The target is the universal stress protein MJ0531 from Parachlamydia acanthamoebae.

Target sequence: MIKKILVAYDGEQSHSAFLFGLDMAKKFDAEIEILSIVRILEPPEDVETRDNLEKGKDHYEKFFKLLRHEARSHGLRIKTEIALGHPAEQIIHWAEKKKVDVIILGPQTKNTLGQWLLGSIPDRVVHHAPCTVIVVKPDHHKS

Starting minibinder: NKLLREYYDALFEYIKEGAKDFYSEEDVEEIVEIFEDARENDFEEYAEFVRLWIKVIKRLEKENQ

Modelled complex:
Amino acid sequence: MIKKILVAYDGEQSHSAFLFGLDMAKKFDAEIEILSIVRILEPPEDVETRDNLEKGKDHYEKFFKLLRHEARSHGLRIKTEIALGHPAEQIIHWAEKKKVDVIILGPQTKNTLGQWLLGSIPDRVVHHAPCTVIVVKPDHHKS
Amino acid sequence: NKLLREYYDALFEYIKEGAKDFYSEEDVEEIVEIFEDARENDFEEYAEFVRLWIKVIKRLEKENQ
Repeated sequence: MIKKILVAYDGEQSHSAFLFGLDMAKKFDAEIEILSIVRILEPPEDVETRDNLEKGKDHYEKFFKLLRHEARSHGLRIKTEIALGHPAEQIIHWAEKKKVDVIILGPQTKNTLGQWLLGSIPDRVVHHAPCTVIVVKPDHHKS
Repeated sequence: NKLLREYYDALFEYIKEGAKDFYSEEDVEEIVEIFEDARENDFEEYAEFVRLWIKVIKRLEKENQ
């Protein structure tokens, strides 16, 4: 029984995962939570780094307001959360903490040379998640 | 780039007019405020919001045909 869905959201690149999650939440009458992660790789070294973290939180807060408007047009409410840290580790942690039934992720991230990042977020989540993981590809019907 | 801003501003106008058909006046005001803040403070954020919301409006228009 699918009762709780977690969508990892990082903006335009994962928006298809958000839409898939909304559709699933409606079909299963499930709760849906949107998780965004502000990355931190090392402890902050200066004020510029701290300002970047605050900017990242503000960015996702704006996104969440827009996502709420979009979800409301489908008759749905969403829960939202911002976490700090490594994306894959935070996704797994929140899925365990909230006893999530399904994790929904967007497409894999590539660097500027088109290469897959070592230890890509979807790969790490699939290997370590406590539940079903769905990786949503971009809508190939668009032209 | 002035030309690029003009391009996104035109798309933003399309979003504003389209949103009036699907959202309350109060909701449209909140949406516009978010876009205006991004437009003034972070062009990349603004452009990202515009690209997404063009799709939102087009989908809503299609669903209500």

Every structure here is computed, and every statement about binding is a prediction drawn from those structures, not a measurement.

The first candidate carries Phe49Lys, which in silico should sharply lower affinity for the target. In the starting design, Phe49 sits on the binder's third helix and rests against the target's Lys62, Phe63 and Leu66. With lysine there, the model cannot place the binder with confidence. A likely reason is that a flexible, charged chain is a poor substitute for a ring on this largely greasy patch. The starting design stays.

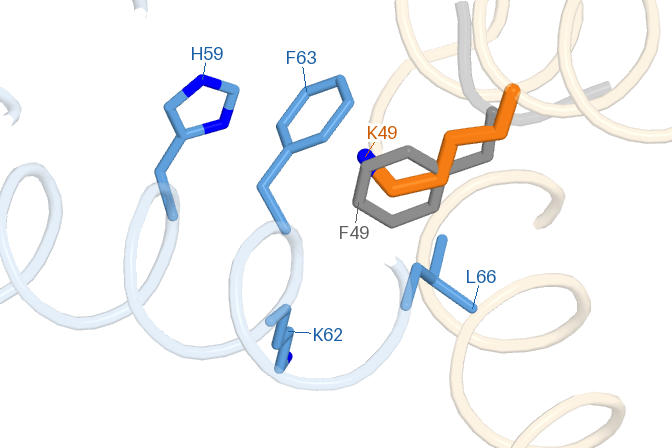
Phe49Lys, with the old side chain in gray, the new one in orange, and the target's His59, Lys62, Phe63 and Leu66 in blue. Here and below, any dashes link polar atoms that lie close in one sampled model; the description keeps to bonds found in a majority of the models.

When Asp37Glu is introduced into the starting design, predicted binding holds steady. Asp37, on the second helix, forms a salt bridge with the target's Lys62. The longer glutamate keeps that bridge and also leans on the lysine, while elsewhere the binder's Arg59 loses its links to the target's Glu70 and His74. Either acid seems able to serve here, and Asp37 is retained.

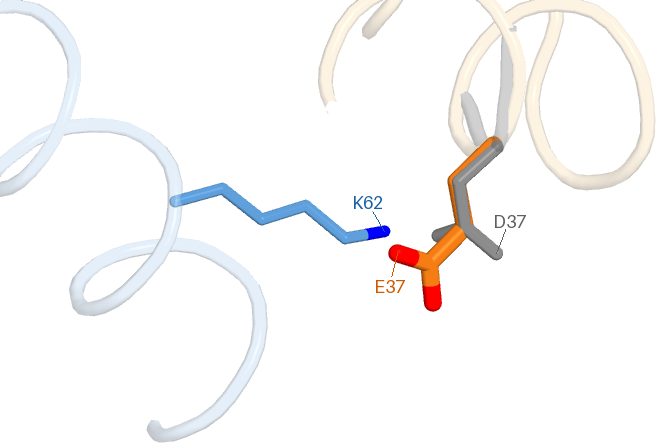
Asp37Glu beside the target's Lys62.

For Phe49Gly, the model expects binding to fall steeply. Glycine leaves no side chain to cover the target's Lys62, Phe63 and Leu66, and no reliable complex emerges. This mutation adds no charge, which suggests that losing the ring is damaging in itself, although glycine may also loosen the helix. It is discarded.

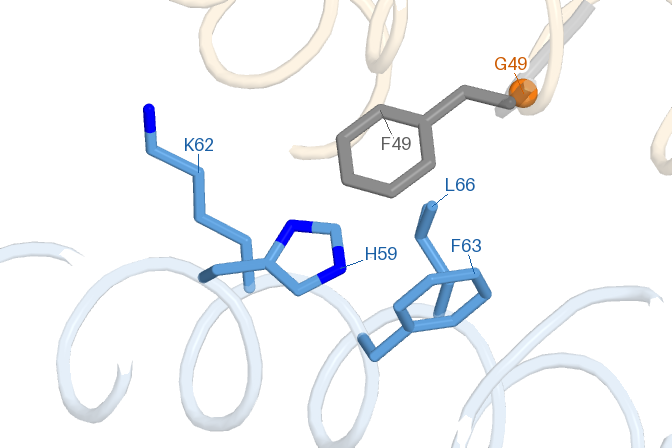
Phe49Gly, laid onto the earlier design's pose, with the target's His59, Lys62, Phe63 and Leu66.

In silico, Ile34Leu should weaken binding greatly. From the second helix, the binder's Ile34 lies against Lys62, Lys65 and Leu66 of the target, where the hydrocarbon stems of the lysines can act as nonpolar surface. Leucine is the same size and just as greasy but branches farther from the backbone, and with it the binder's placement becomes uncertain. Shape therefore appears to matter here, and Ile34 stays.

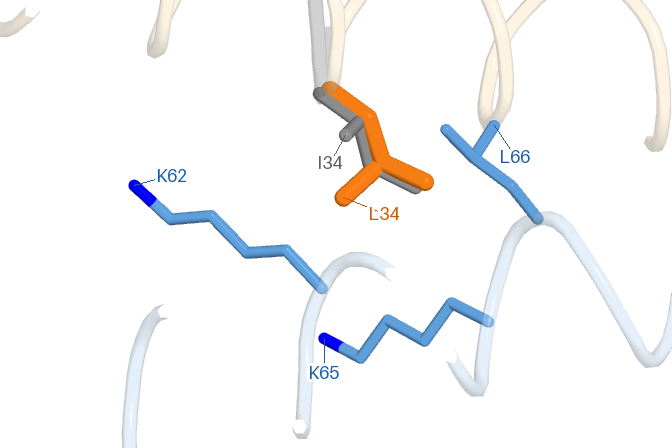
Ile34Leu with the target's Lys62, Lys65 and Leu66.

With Glu30Asp in the starting design, predicted binding improves. Glu30, on the second helix, hydrogen-bonds to the target's His69. Aspartate, one carbon shorter, keeps the bond and also sits snugly against the histidine. That closer fit plausibly explains the gain, which comes even though the binder's Arg59 loses its hydrogen bond to the target's His74. This candidate becomes the best design so far.

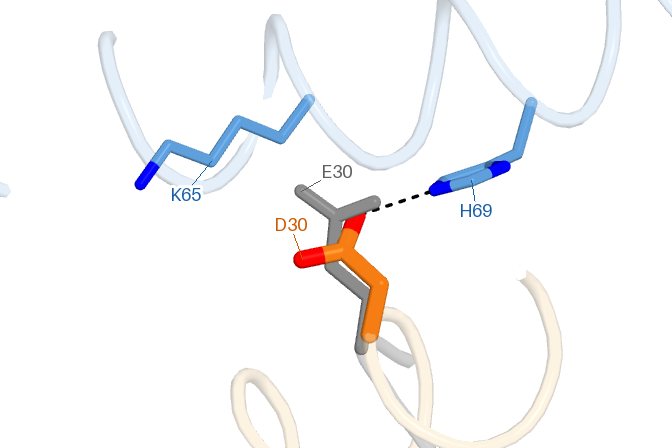
Glu30Asp near the target's Lys65 and His69.

For Phe49Thr, the model expects a large drop in binding. Threonine is small and partly polar, so it probably cannot span the target's Lys62, Phe63 and Leu66 as the ring does. As with lysine and glycine, the prediction offers no trustworthy arrangement of the two proteins, and the mutation is set aside.

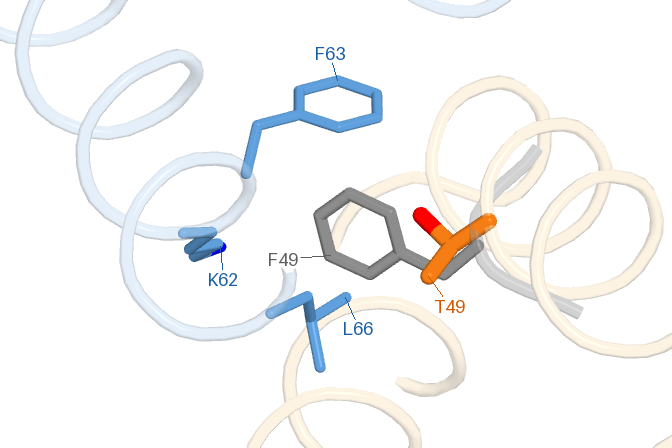
Phe49Thr with the target's Lys62, Phe63 and Leu66.

In silico, Leu60Asp should cost a great deal of affinity. Leu60, late in the third helix, only grazes the target's Ser73 and His74. Aspartate makes a hydrogen bond to His74, but the binder's Tyr23, in a loop, loses its own to the backbone of the target's His69. The new charge may disturb this edge of the interface, so an added hydrogen bond need not be a net gain. Leu60 is kept.

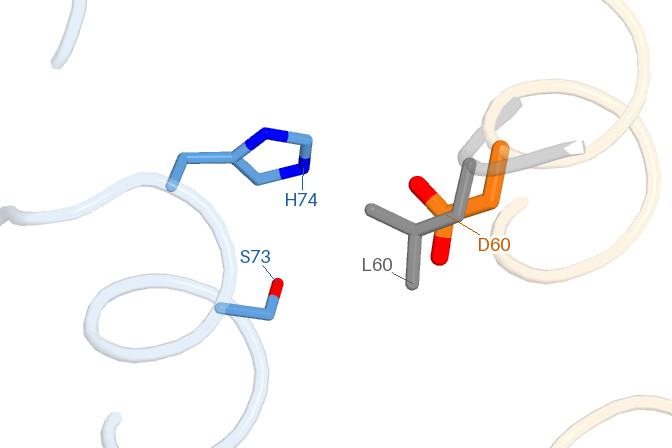
Leu60Asp beside the target's Ser73 and His74.

When Trp53His enters the best design so far, modelled binding declines sharply. Trp53, on the third helix, touches both Leu66 and His69 of the target, whereas the smaller histidine reaches only Leu66. The binder's Ile31 picks up contact with Leu66, but Tyr23 again loses its backbone hydrogen bond. Tryptophan's broad double ring probably fills a space that a single polar ring cannot, and it remains in place.

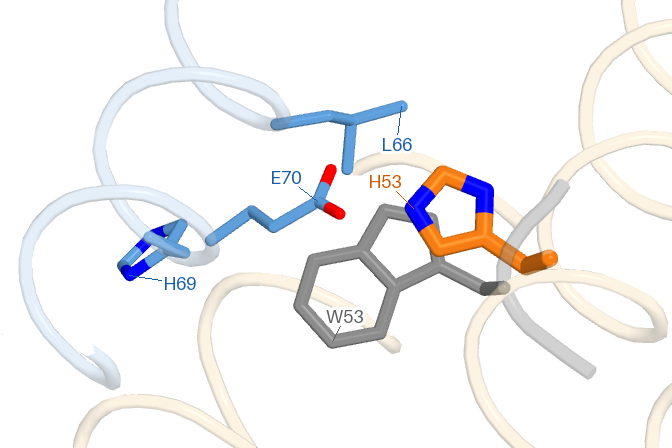
Trp53His with the target's Leu66, His69 and Glu70.

For the binder mutations Glu6Ala and Lys62Glu, made together, the model expects binding to rise. Position 6 is on the first helix and position 62 on the third, and neither touches the target consistently before or after, so the contacts do not explain the gain. Alanine might stabilize its helix, or the more negative charge might suit the target's nearby Lys142, but neither mutation is tested alone. Both are carried forward.

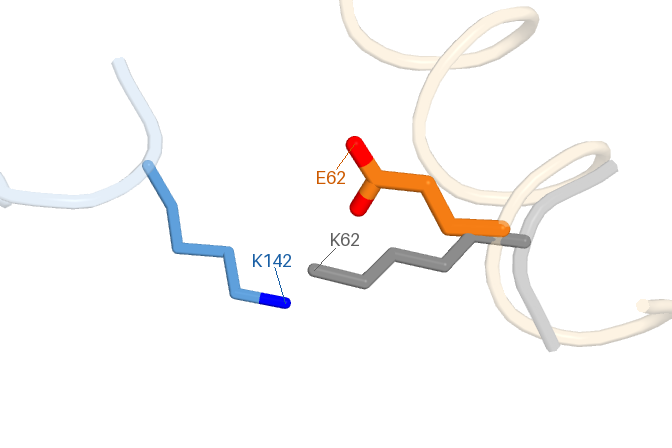
The binder's Lys62Glu with the target's Lys142.

In silico, Arg59Tyr should leave affinity about where it is. In the best design so far, Arg59 on the binder's third helix rests on the target's Leu19. Tyrosine lies against the target's His74 instead, and the binder's Tyr23 loses a hydrogen bond to Ser73 of the target. One contact is apparently traded for another at a fairly tolerant position, and the arginine stays.

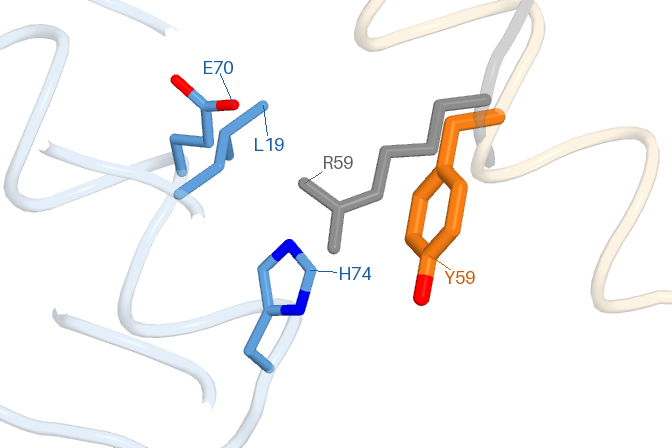
Arg59Tyr among the target's Leu19, Glu70 and His74.

When Ile34Thr is introduced, predicted binding declines steeply. Threonine branches where isoleucine does, but it is shorter and carries a hydroxyl. The fit against the target's Lys62, Lys65 and Leu66 gives way to a complex the model cannot settle on. Taken with the leucine result, this suggests that the site needs both isoleucine's shape and its nonpolar bulk. The mutation is dropped.

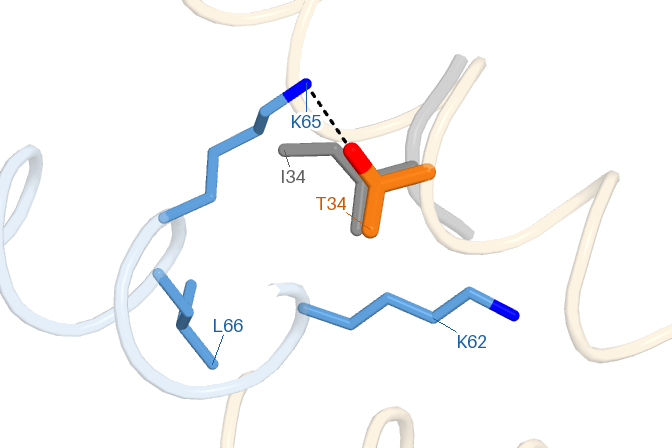
Ile34Thr with the target's Lys62, Lys65 and Leu66.

For Lys58Glu, the model expects stronger binding. This position on the binder's third helix makes no lasting contact with the target as either residue, so no direct interaction accounts for the gain. Reversing the charge could ease repulsion from the neighboring Arg59 on the binder, or improve long-range attraction to the target, though both are conjecture. This candidate is now the best design so far.

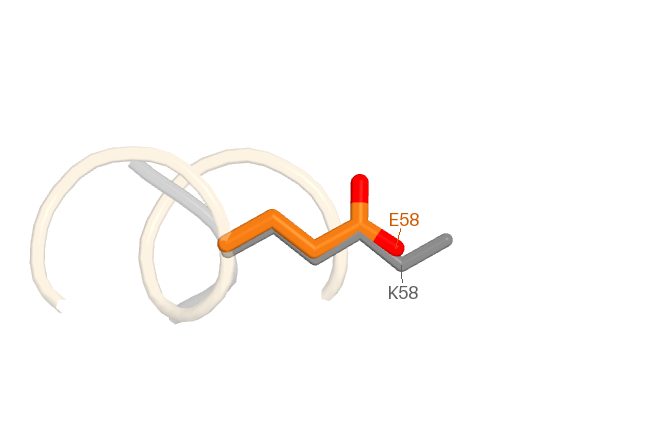
The binder's Lys58Glu, with no target residue close enough to be drawn.

In silico, Trp53Met should reduce affinity markedly. Where tryptophan spans the target's Leu66 and His69, methionine holds no steady contact at all. The binder's Ile31 again meets Leu66, but Tyr23 loses its backbone hydrogen bond and Leu52 comes away from the target's Glu12. Since neither an aromatic histidine nor a greasy methionine substitutes, tryptophan's large, rigid surface is probably what counts. Trp53 is retained.

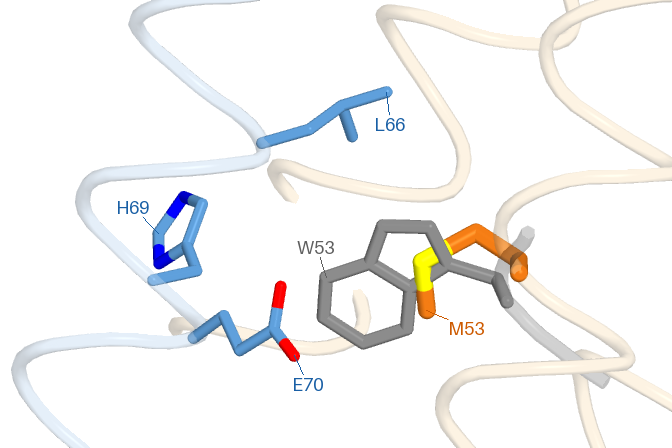
Trp53Met with the target's Leu66, His69 and Glu70.

With Asp30Leu in the best design so far, computed binding falls a long way. Asp30 both hydrogen-bonds to the target's His69 and fits against it, while leucine cannot form the bond and merely brushes the ring. The binder's Leu60 gains contact with the target's Ser73, evidently without making up the loss. The position seems to need a hydrogen-bonding partner for the histidine, ideally a short one, so Asp30 stays.

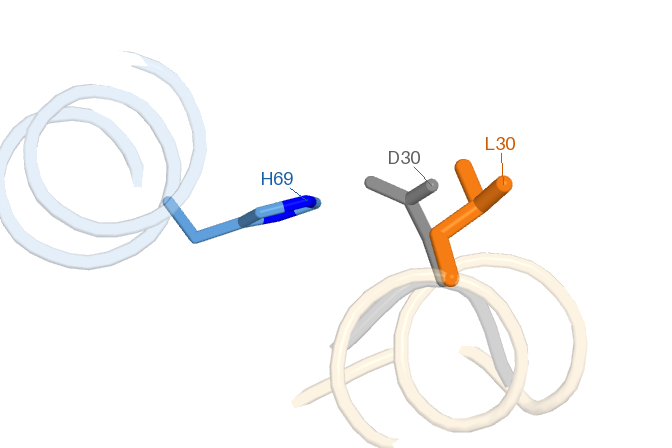
Asp30Leu beside the target's His69.

For Phe49Leu, the model expects binding to fall, though less than with the earlier replacements at this position. Leucine keeps contact with the target's Phe63 and Leu66 but lets go of its Lys62. The binder's Ile31 and Glu45 gain packing against Leu66 and Lys62, respectively. Nonpolar bulk thus seems enough to preserve the complex, while the larger ring covers the patch better. Phe49 is kept.

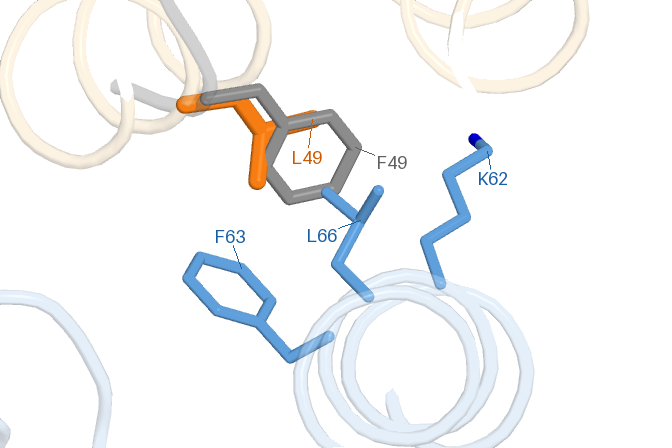
Phe49Leu with the target's Lys62, Phe63 and Leu66.

In silico, Phe35Leu should lower affinity substantially. Phe35, on the second helix, touches the target's Leu66, and leucine does too, so that contact alone does not explain the drop. Elsewhere, the binder's Ile34 loses the target's Lys62, while Leu60 gains the target's Ser73. The ring may brace the binder's helices and hold its sensitive neighbor Ile34 in position. The mutation is not adopted.

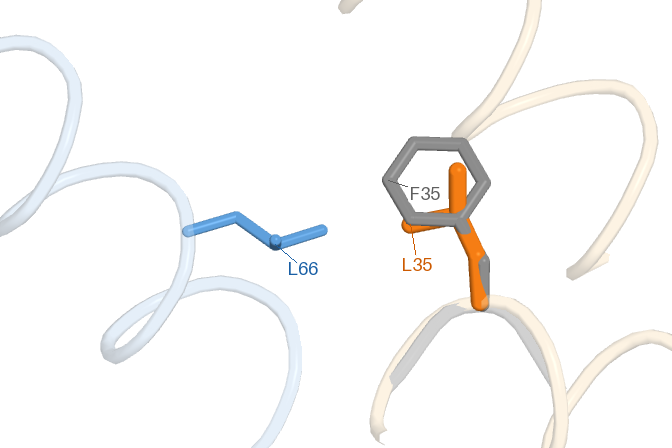
Phe35Leu against the target's Leu66.

When Glu45Tyr is introduced, predicted binding declines severely. Glu45, early in the third helix, rests on the target's His59, hydrogen-bonds to it, and forms a salt bridge with the target's Lys62. Tyrosine keeps only the packing on His59. The lost polar interactions are the likely cause, since a bulky neutral ring cannot pair with lysine as a carboxylate does. Glu45 stays.

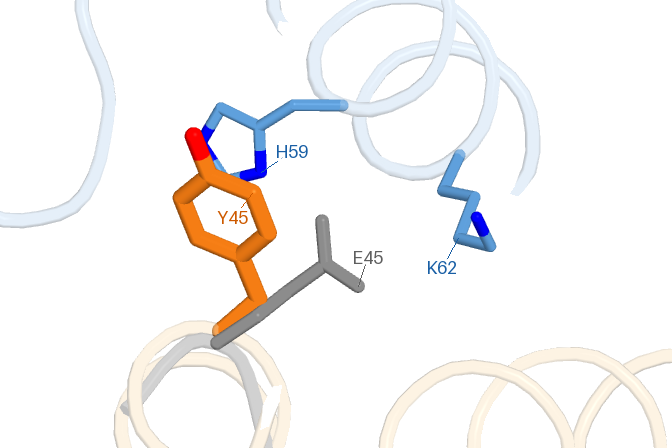
Glu45Tyr with the target's His59 and Lys62.

The best design overall combines Glu6Ala, Glu30Asp, Lys58Glu and Lys62Glu. It is predicted to bind far better than the starting design, and its interface is modelled with confidence.

Final sequence: NKLLRAYYDALFEYIKEGAKDFYSEEDVEDIVEIFEDARENDFEEYAEFVRLWIKVIERLEEENQ

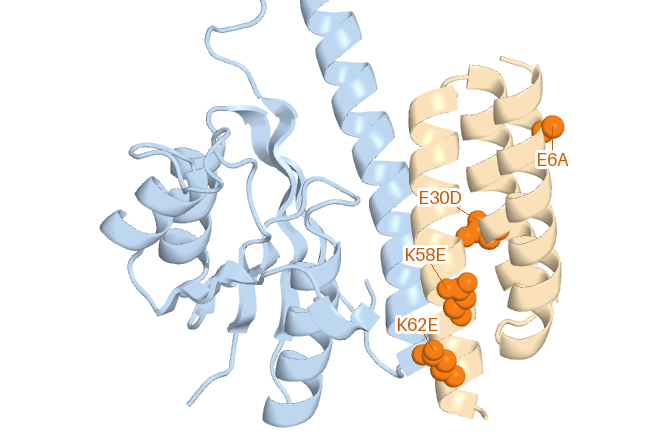
The final complex, with the target in pale blue, the binder in pale orange, and side chains that differ from the start as orange spheres.

The predictions favor a binder that covers the target's helical face around Phe63, Leu66 and His69 with closely fitted nonpolar side chains. On the binder, that means phenylalanine at 49 and 35, tryptophan at 53 and isoleucine at 34. Around this core they favor acids: a short aspartate at 30 for the target's His69, glutamate at 45 for its His59 and Lys62, and either acid at 37 for that same lysine. The binder's Tyr23, Glu48, Arg51 and Leu52 also contact the target, but their preferences are untested.

Position 59 of the binder accepts arginine or tyrosine. Away from direct contact, the predictions favor glutamate at 58 and the combination of alanine at 6 with glutamate at 62, for reasons that remain uncertain. They argue against shrinking the core aromatics, reshaping Ile34 even conservatively, replacing the acids at 30 or 45 with bulky neutral residues, and putting aspartate in place of Leu60.